How does an antibody grip a surface made largely of alanines, serines and threonines? Such short side chains offer little to wrap around, and the longer, charged ones nearby are flexible and well solvated. That is the problem posed by this mostly helical site on the carrier domain of the nonribosomal peptide synthetase atnA from Emericella nidulans.

The target sequence: EPVTETEKAVASLWSQVLKIPYESFGLNDNFFRLGGDSISAMKLSAAARSTGMSLTVAKIFGHPTLEAMSQIAVELS

The starting antibody Fv: VH: DVQLQESGPGLVKPSQSLSLTCTVTGYSITSFGLFNWIRQFPGNKLEWMGYIGFKGATSYNPSLKSRISITRDTSKNQFFLQLNSVTTEDTATYYCAILYLPYSYWGQGTLVTVSA VL: DIVLTQSPTIMSVSPGEKVTLTCSASSSVNTYYLYWYQQKPGSSPKVWIYSTSDLASGVPARFSGSGSGTSYSLTISSMEAEDAASYFCLQGDQKPFTFGGGTKLELK

Structure prediction before any mutation:
């Protein structure tokens, strides 16, 4: 279950982009195993930017679990 | 419920500074989001002025960069606009807004008239 | 700056008619950062369509968006009275973020 503010924010973006319920996945789930692909990764990157978060496509592929992805998300400067 | 409310003087004289406050309830300004100032001129043209991010980083429209400052007070959950050296061309309705897709949260707007 | 041009400035349509609003950009815009806003008189703008074609929460299914590069559109399959409003496109691709001049959609 998401706990930190960053984890909750990233989880909300996953739910929005993958079109799955926020409550249906947790910290150990993998974006790509939940139906993510390169197109949805680009959508996730764009959605993160619109919320003030920098989350590049390369980082999404390199850190595909909710927990790992949340740890590498940073403020958009 | 997320609510934003702009406040500040409705009338400012040329060459003075315009100062507005956005008071946010129901959402922390240290939570993820972009905390924007946007203005709408007579004739309805909209202009993005700038934002302050959730950790305090700012980004400004280059057309305003020498005159604009966006700051915040996280203890009051407020963020602020200062626009220096105003002219009558700065007369507009000023909105504060949080962009968080698929939602957007905007204040009701406040008219600021710049007149001698 | 990317200039977004919306025409016509005012459009009057009868209930049930198909409506197409256009937004033309001076240079290419990444489709993920092209947005449409609806604004009714006396109210602030609300996001209506994001990422070119995704409907914001609560937007009726009769609305759709499409486009790429420099050419984008918002379509209403059948005009309803509640759709009368001003519609603005926004690009959030390159700073400064810029809005189109808007199209006022009126019920005839």
């Amino acid at each position: 279950e998401p706990v930190t503010e960053t984890e909750k924010a990233v989880a909300s973006l996953w739910s929005q982009v993958l079109k799955i319920p926020y409550e249906s996945f947790g910290l150990n789930d993998n974006f790509f195993r939940l139906g993510g692909d390169s197109i949805s990764a680009m959508k996730l990157s764009a959605a993160a930017r619109s919320t003030g978060m920098s989350l590049t496509v390369a980082k999404i592929f390199g850190h595909p679990t909710l927990e790992a992805m949340s740890q590498i998300a940073v403020e958009l400067s | 419920d997320v609510q934003l409310q702009e406040s500040g003087p409705g009338l400012v004289k040329p060459s003075q500074s315009l100062s507005l406050t956005c008071t946010v309830t129901g959402y922390s300004i240290t939570s993820f989001g972009l905390f924007n100032w946007i203005r709408q001129f007579p004739g309805n043209k909209l202009e993005w002025m700038g934002y302050i991010g959730f950790k305090g980083a700012t980004s400004y429209n280059p057309s305003l960069k020498s005159r604009i400052s966006i700051t915040r007070d996280t203890s009051k959950n407020q963020f602020f606009l200062q626009l220096n050296s105003v002219t009558t061309e700065d007369t507009a309705t000023y909105y504060c807004a949080i962009l968080y897709l698929p939602y957007s949260y905007w204040g009701q707007g406040t008219l600021v008239t710049v007149s001698a | 700056d990317i200039v977004l041009t919306q025409s016509p400035t005012i459009m009057s349509v009868s209930p049930g008619e198909k409506v197409t609003l256009t937004c033309s950009a001076s240079s290419s815009v990444n489709t993920y950062y092209l947005y449409w806003y609806q604004q009714k008189p006396g109210s602030s703008p609300k996001v209506w369509i994001y990422s070119t074609s995704d409907l914001a929460s609560g937007v009726p299914a009769r609305f759709s968006g499409s486009g790429s590069g420099t050419s984008y559109s918002l379509t209403i399959s059948s005009m309803e009275a509640e759709d009368a409003a001003s519609y603005f496109c926004l690009q959030g691709d390159q700073k400064p973020f810029t809005f189109g001049g808007g199209t006022k959609l009126e019920l005839k």

Heavy and light chain residues carry the prefixes H: and L:, target residues carry none, and numbering runs sequentially along each chain. All structures and binding outcomes here are computational estimates, and none has been measured. Each variant makes one edit to the best design so far, the incumbent.

We begin with L:tyrosine 33 to arginine, in CDR-L1, where the ring rests against Ala46 and Arg49. On this prediction, the edit would weaken binding. The variant has no reliable pose, so its contacts are unknown, but a positive charge beside Arg49 is plausibly a poor substitute for an aromatic face. The tyrosine stays.

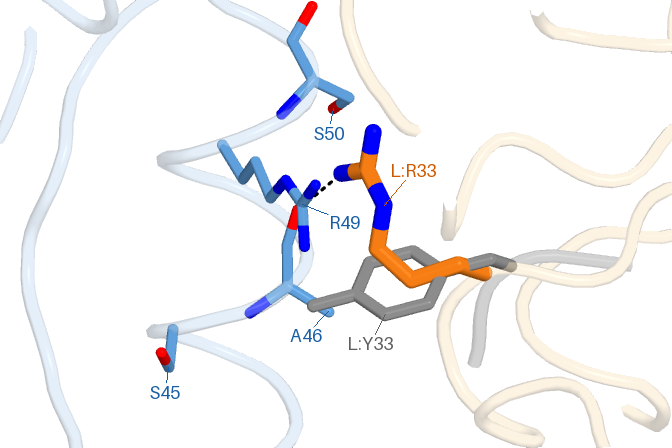
L:tyrosine 33 to arginine near Ala46 and Arg49, with the old side chain in gray, the new one in orange and target residues in blue. Throughout, dashed lines are the polar contacts of just the one model drawn; the discussion ignores those that don't recur across predictions.

In CDR-H3, H:leucine 99 to alanine shortens a side chain that only grazes Ser50 and Thr51. Predicted binding to the target is higher, and this variant becomes the incumbent. Alanine grazes the same residues, so the contacts don't explain the gain. Perhaps the loop settles more easily with less bulk.

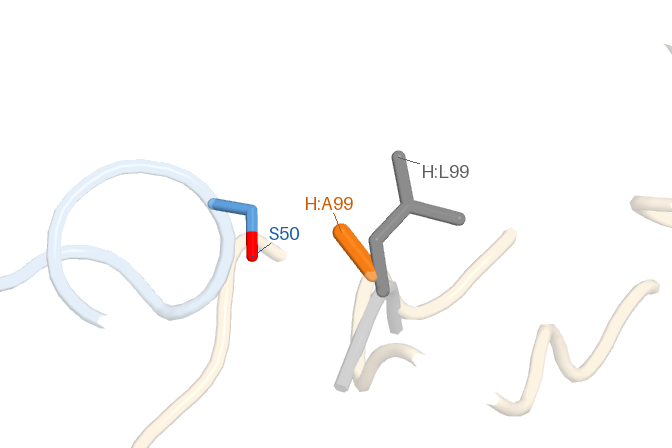
H:leucine 99 to alanine, shown with Ser50.

H:leucine 34 to phenylalanine enlarges the CDR-H1 residue that lies against Gly52. Modelled affinity falls far below the incumbent's, and leucine is retained. No dependable pose emerges. Packing against a glycine means approaching the backbone itself, which may leave no room for a rigid ring.

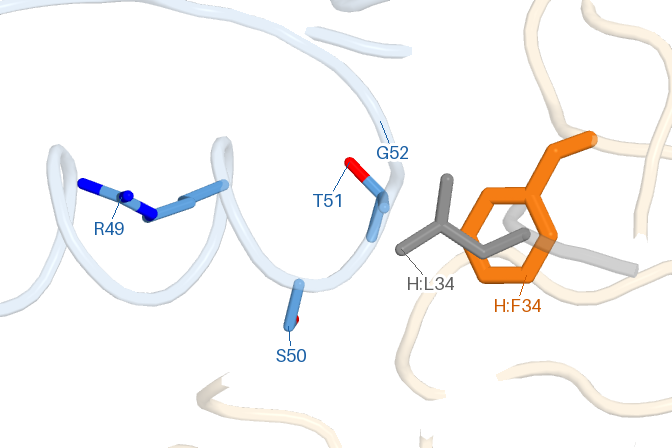
H:leucine 34 to phenylalanine beside the stretch from Arg49 to Gly52.

Back in CDR-H3, H:leucine 101 to tyrosine replaces a side chain that leans on Ser50. Carrying this edit, the modelled complex appears far more stable, and it takes over as incumbent. The tyrosine packs against Leu13, Ala47 and Ser50 and hydrogen-bonds to Thr51 through a backbone contact, while L:Tyr35 gains a hydrogen bond to Ser50. The ring probably fills a shallow hollow between helices that leucine could not span.

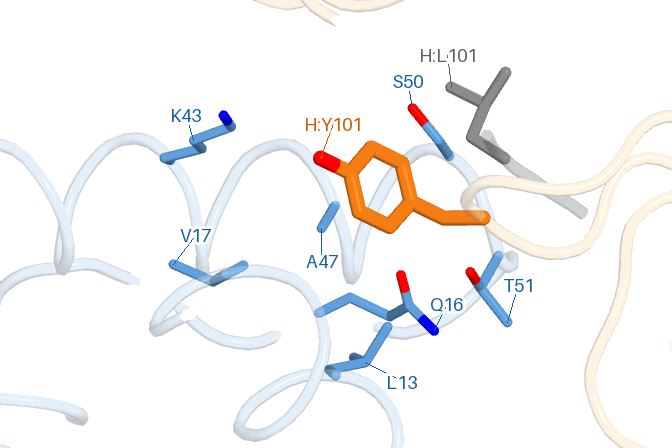
H:leucine 101 to tyrosine among Leu13, Ala47, Ser50 and Thr51.

H:tyrosine 101 to lysine exchanges that ring, with its packing on Leu13, Ala47 and Ser50, for a flexible, charged chain. The prediction is for much weaker binding, so tyrosine remains. The variant cannot be placed with confidence. Lysine has reach, but it lacks a broad face and would probably pay to bury its charge near Leu13 and Ala47.

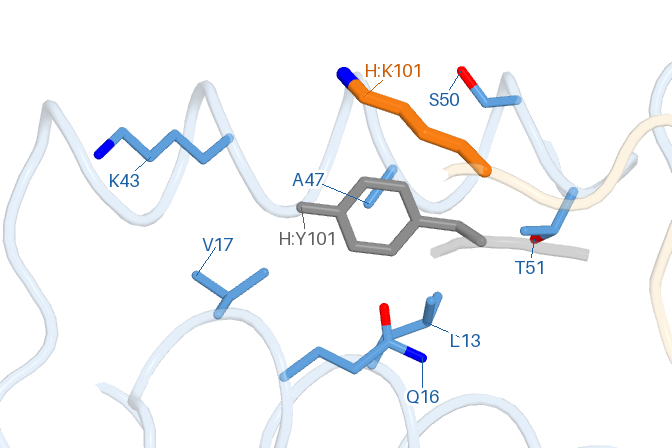
H:tyrosine 101 to lysine, with Leu13, Ala47, Ser50 and Thr51 around it.

Next door, H:proline 102 to glutamate alters the residue nestled against Gln16. Computed binding is much lower, and the edit is dropped. Glutamate hardly reaches Gln16. H:Tyr100 gains a hydrogen bond to Ser12 and H:Tyr101 a backbone one to Ser50, but H:Tyr101 loses its Ser50 packing and its bond to Thr51, and L:Tyr35 lets go of Ser50. Proline restricts the backbone, so it may be holding its neighbor in position.

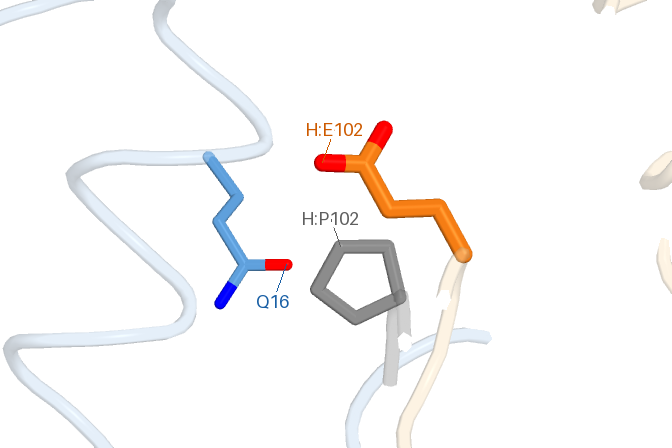
H:proline 102 to glutamate next to Gln16.

L:aspartate 54 to glutamate lengthens a CDR-L2 side chain that forms a salt bridge with Lys43. Predicted affinity roughly matches the incumbent's, which stays in place. The glutamate pairs with Lys19 instead, suggesting that either lysine can serve as partner to a carboxylate here.

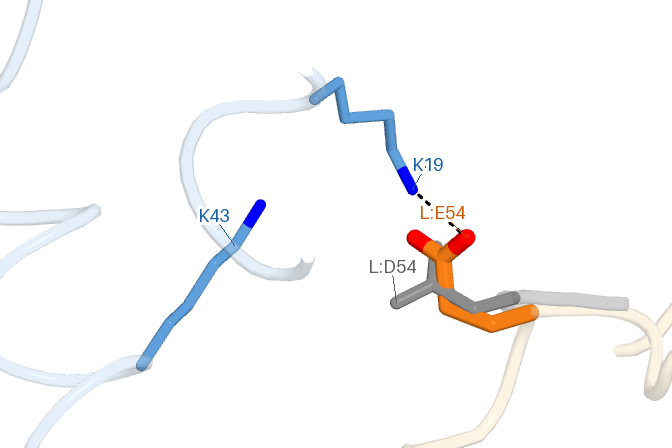
L:aspartate 54 to glutamate, shown with Lys19 and Lys43.

H:glycine 33 to lysine adds a side chain where CDR-H1 hydrogen-bonds to Thr51, backbone to backbone. With this edit, the computed complex appears far less stable, and glycine is kept. There is no trustworthy pose to inspect, but such a close approach may depend on glycine's small size or its unusual backbone freedom.

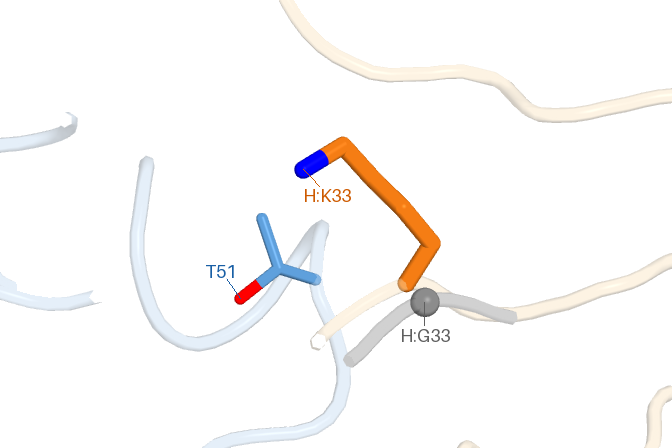
H:glycine 33 to lysine near Thr51.

In CDR-L3, L:aspartate 93 to leucine removes the charge from a residue with a backbone hydrogen bond to Arg49. On this prediction, binding would be about the same, so the incumbent stands. Leucine keeps that bond, although L:Gly92 loses its own to Arg49. The acid apparently contributes little, despite the arginine nearby.

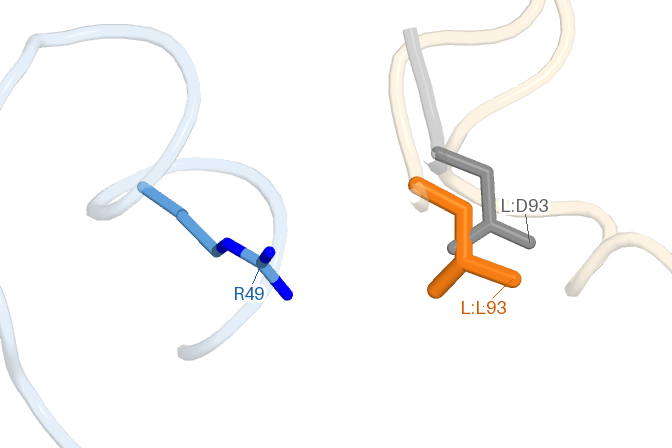
L:aspartate 93 to leucine beside Arg49.

H:proline 102 to phenylalanine tries an aromatic ring where proline meets Gln16. Expected binding is much lower, and proline stays. Phenylalanine packs on both Gln16 and Ala47, yet H:Tyr101 again trades its Ser50 packing and Thr51 bond for a backbone bond to Ser50, and L:Tyr35 again loses its hydrogen bond. Since two very different replacements cause the same disturbance, loop shape is the likely cause.

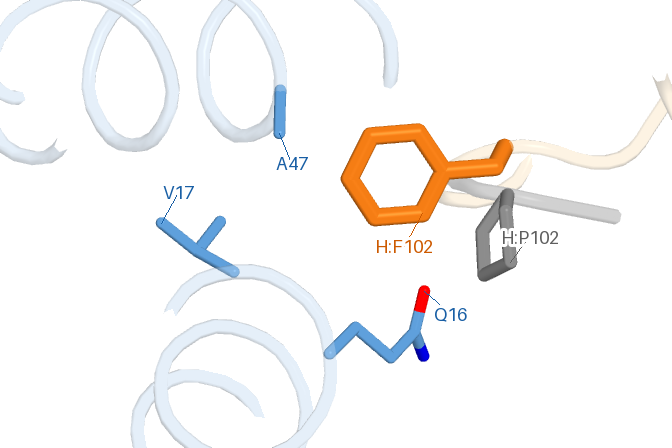
H:proline 102 to phenylalanine, shown with Gln16, Val17 and Ala47.

H:tyrosine 101 to glycine strips away the side chain covering Leu13, Ala47 and Ser50. Modelled affinity drops sharply, and the variant is set aside. Glycine still makes backbone hydrogen bonds, to Ser50 and Thr51, but the packing is gone. Taken with leucine and lysine, this points to the ring as the source of tyrosine's advantage.

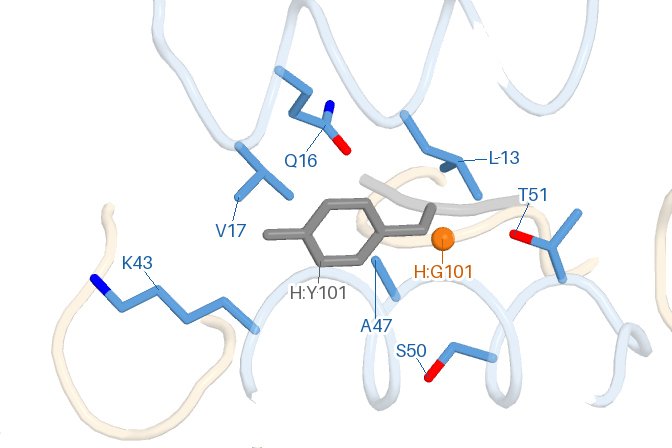
H:tyrosine 101 to glycine, facing Leu13, Ala47, Ser50 and Thr51.

L:glycine 92 to serine adds a small polar side chain to a CDR-L3 residue that has a backbone hydrogen bond to Arg49. The predicted complex appears more stable, making this the new incumbent. Serine keeps the same bond and adds no contact, so the reason is unclear. It might steady the loop by being less flexible than glycine.

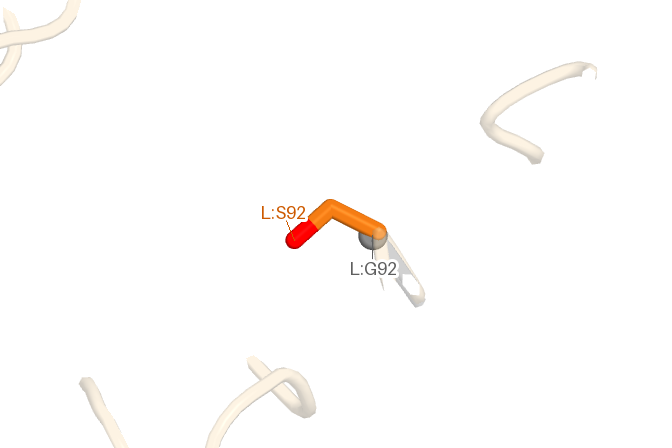
L:glycine 92 to serine, with no target residue near enough to be drawn.

L:aspartate 54 to asparagine neutralizes the partner of Lys43 while preserving its size. By this estimate, the edit would make binding weaker, and aspartate is retained. Asparagine forms no salt bridge and merely brushes Lys19, while H:Phe54 on the other chain slips off Gly52. Given that glutamate is tolerated, the negative charge is probably what matters.

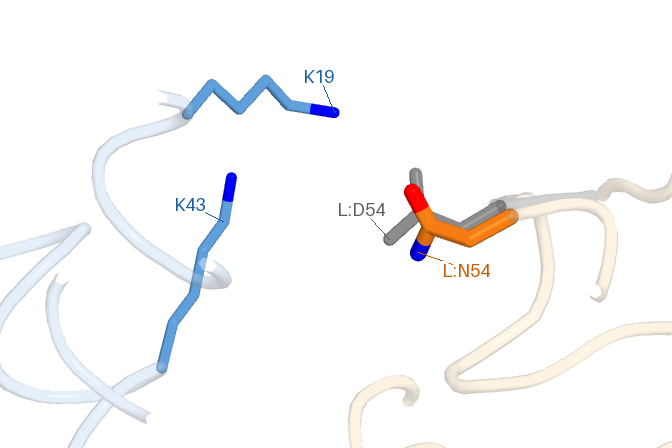
L:aspartate 54 to asparagine, shown with Lys19 and Lys43.

H:tyrosine 103 to phenylalanine takes the hydroxyl off a CDR-H3 residue that just skims Gln16. Predicted binding holds about steady, and the incumbent is unchanged. Phenylalanine skims Gln16 too, so the hydroxyl seems dispensable. H:Phe54 also loses its Gly52 packing here, hinting that this loss alone does not explain the asparagine result.

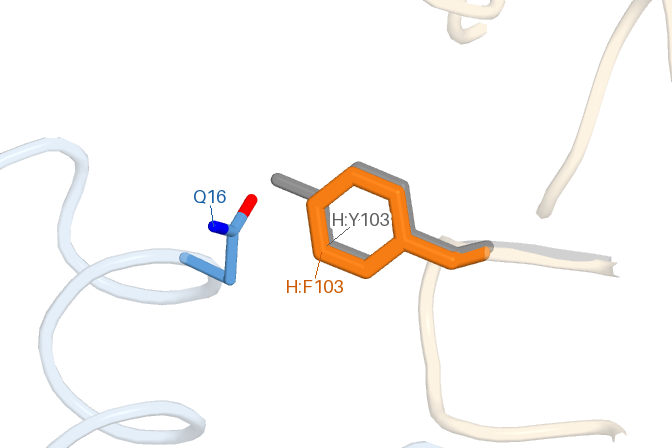
H:tyrosine 103 to phenylalanine near Gln16.

H:glycine 33 to glutamate puts an acid where the two backbones meet at Thr51. Computed affinity falls far short of the incumbent's, so glycine stays. As with lysine, no convincing pose is found. When opposite charges fare equally badly, crowding or backbone strain is a likelier cause than electrostatics.

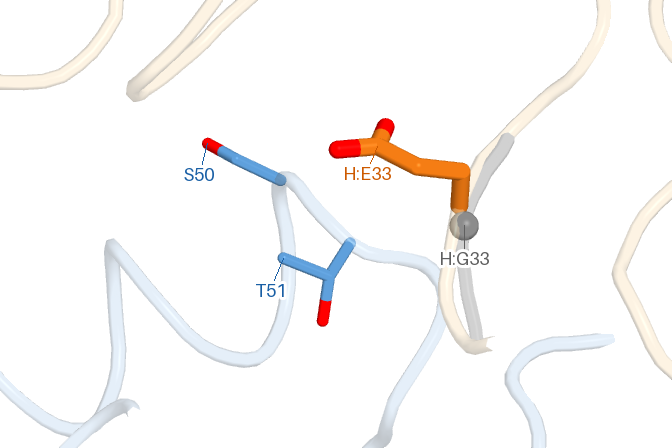
H:glycine 33 to glutamate beside Ser50 and Thr51.

The best design overall combines H:leucine 99 to alanine, H:leucine 101 to tyrosine and L:glycine 92 to serine. It is predicted to bind far better than the starting antibody, with a confidently modelled interface.

Its sequence: VH: DVQLQESGPGLVKPSQSLSLTCTVTGYSITSFGLFNWIRQFPGNKLEWMGYIGFKGATSYNPSLKSRISITRDTSKNQFFLQLNSVTTEDTATYYCAIAYYPYSYWGQGTLVTVSA VL: DIVLTQSPTIMSVSPGEKVTLTCSASSSVNTYYLYWYQQKPGSSPKVWIYSTSDLASGVPARFSGSGSGTSYSLTISSMEAEDAASYFCLQSDQKPFTFGGGTKLELK

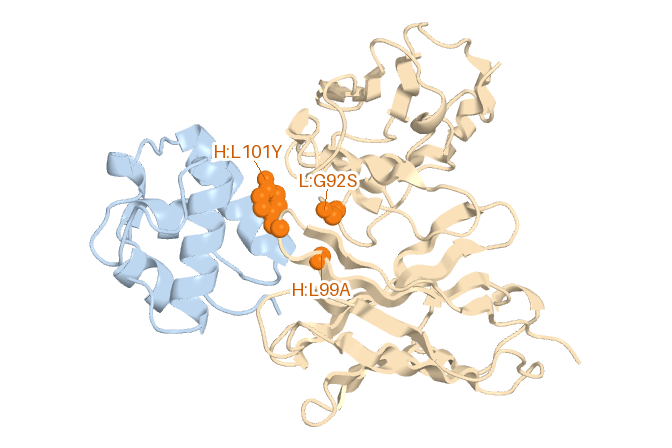
The final complex, with the target in pale blue, the binder in pale orange and the side chains that differ from the start as orange spheres.

So what does this target want? The predictions favor an aromatic ring at H:101, lying across Leu13, Ala47 and Ser50, with proline at H:102 apparently holding it there and a small residue at H:99. Against Thr51 and Gly52, they favor glycine at H:33 and leucine over phenylalanine at H:34. On the light chain, they prefer tyrosine at L:33 against Ala46 and Arg49, an acid at L:54 for Lys43 or Lys19, and serine at L:92. L:93 and H:103 tolerate the substitutions tried.

Other contacts persist from the start but are never edited, so their worth is untested: H:Phe32 on Glu5, Thr6, Ala9 and Met53, CDR-H2 on Glu75, H:Tyr100 on Thr51, and L:Tyr32 on Met42, Lys43 and Ala46.

The predictions argue against added bulk where CDR-H1 meets the target backbone, positive charge in place of the tyrosines at H:101 and L:33, and neutralizing L:54. They also disfavor giving up H:Pro102, even for a residue that touches more of the target.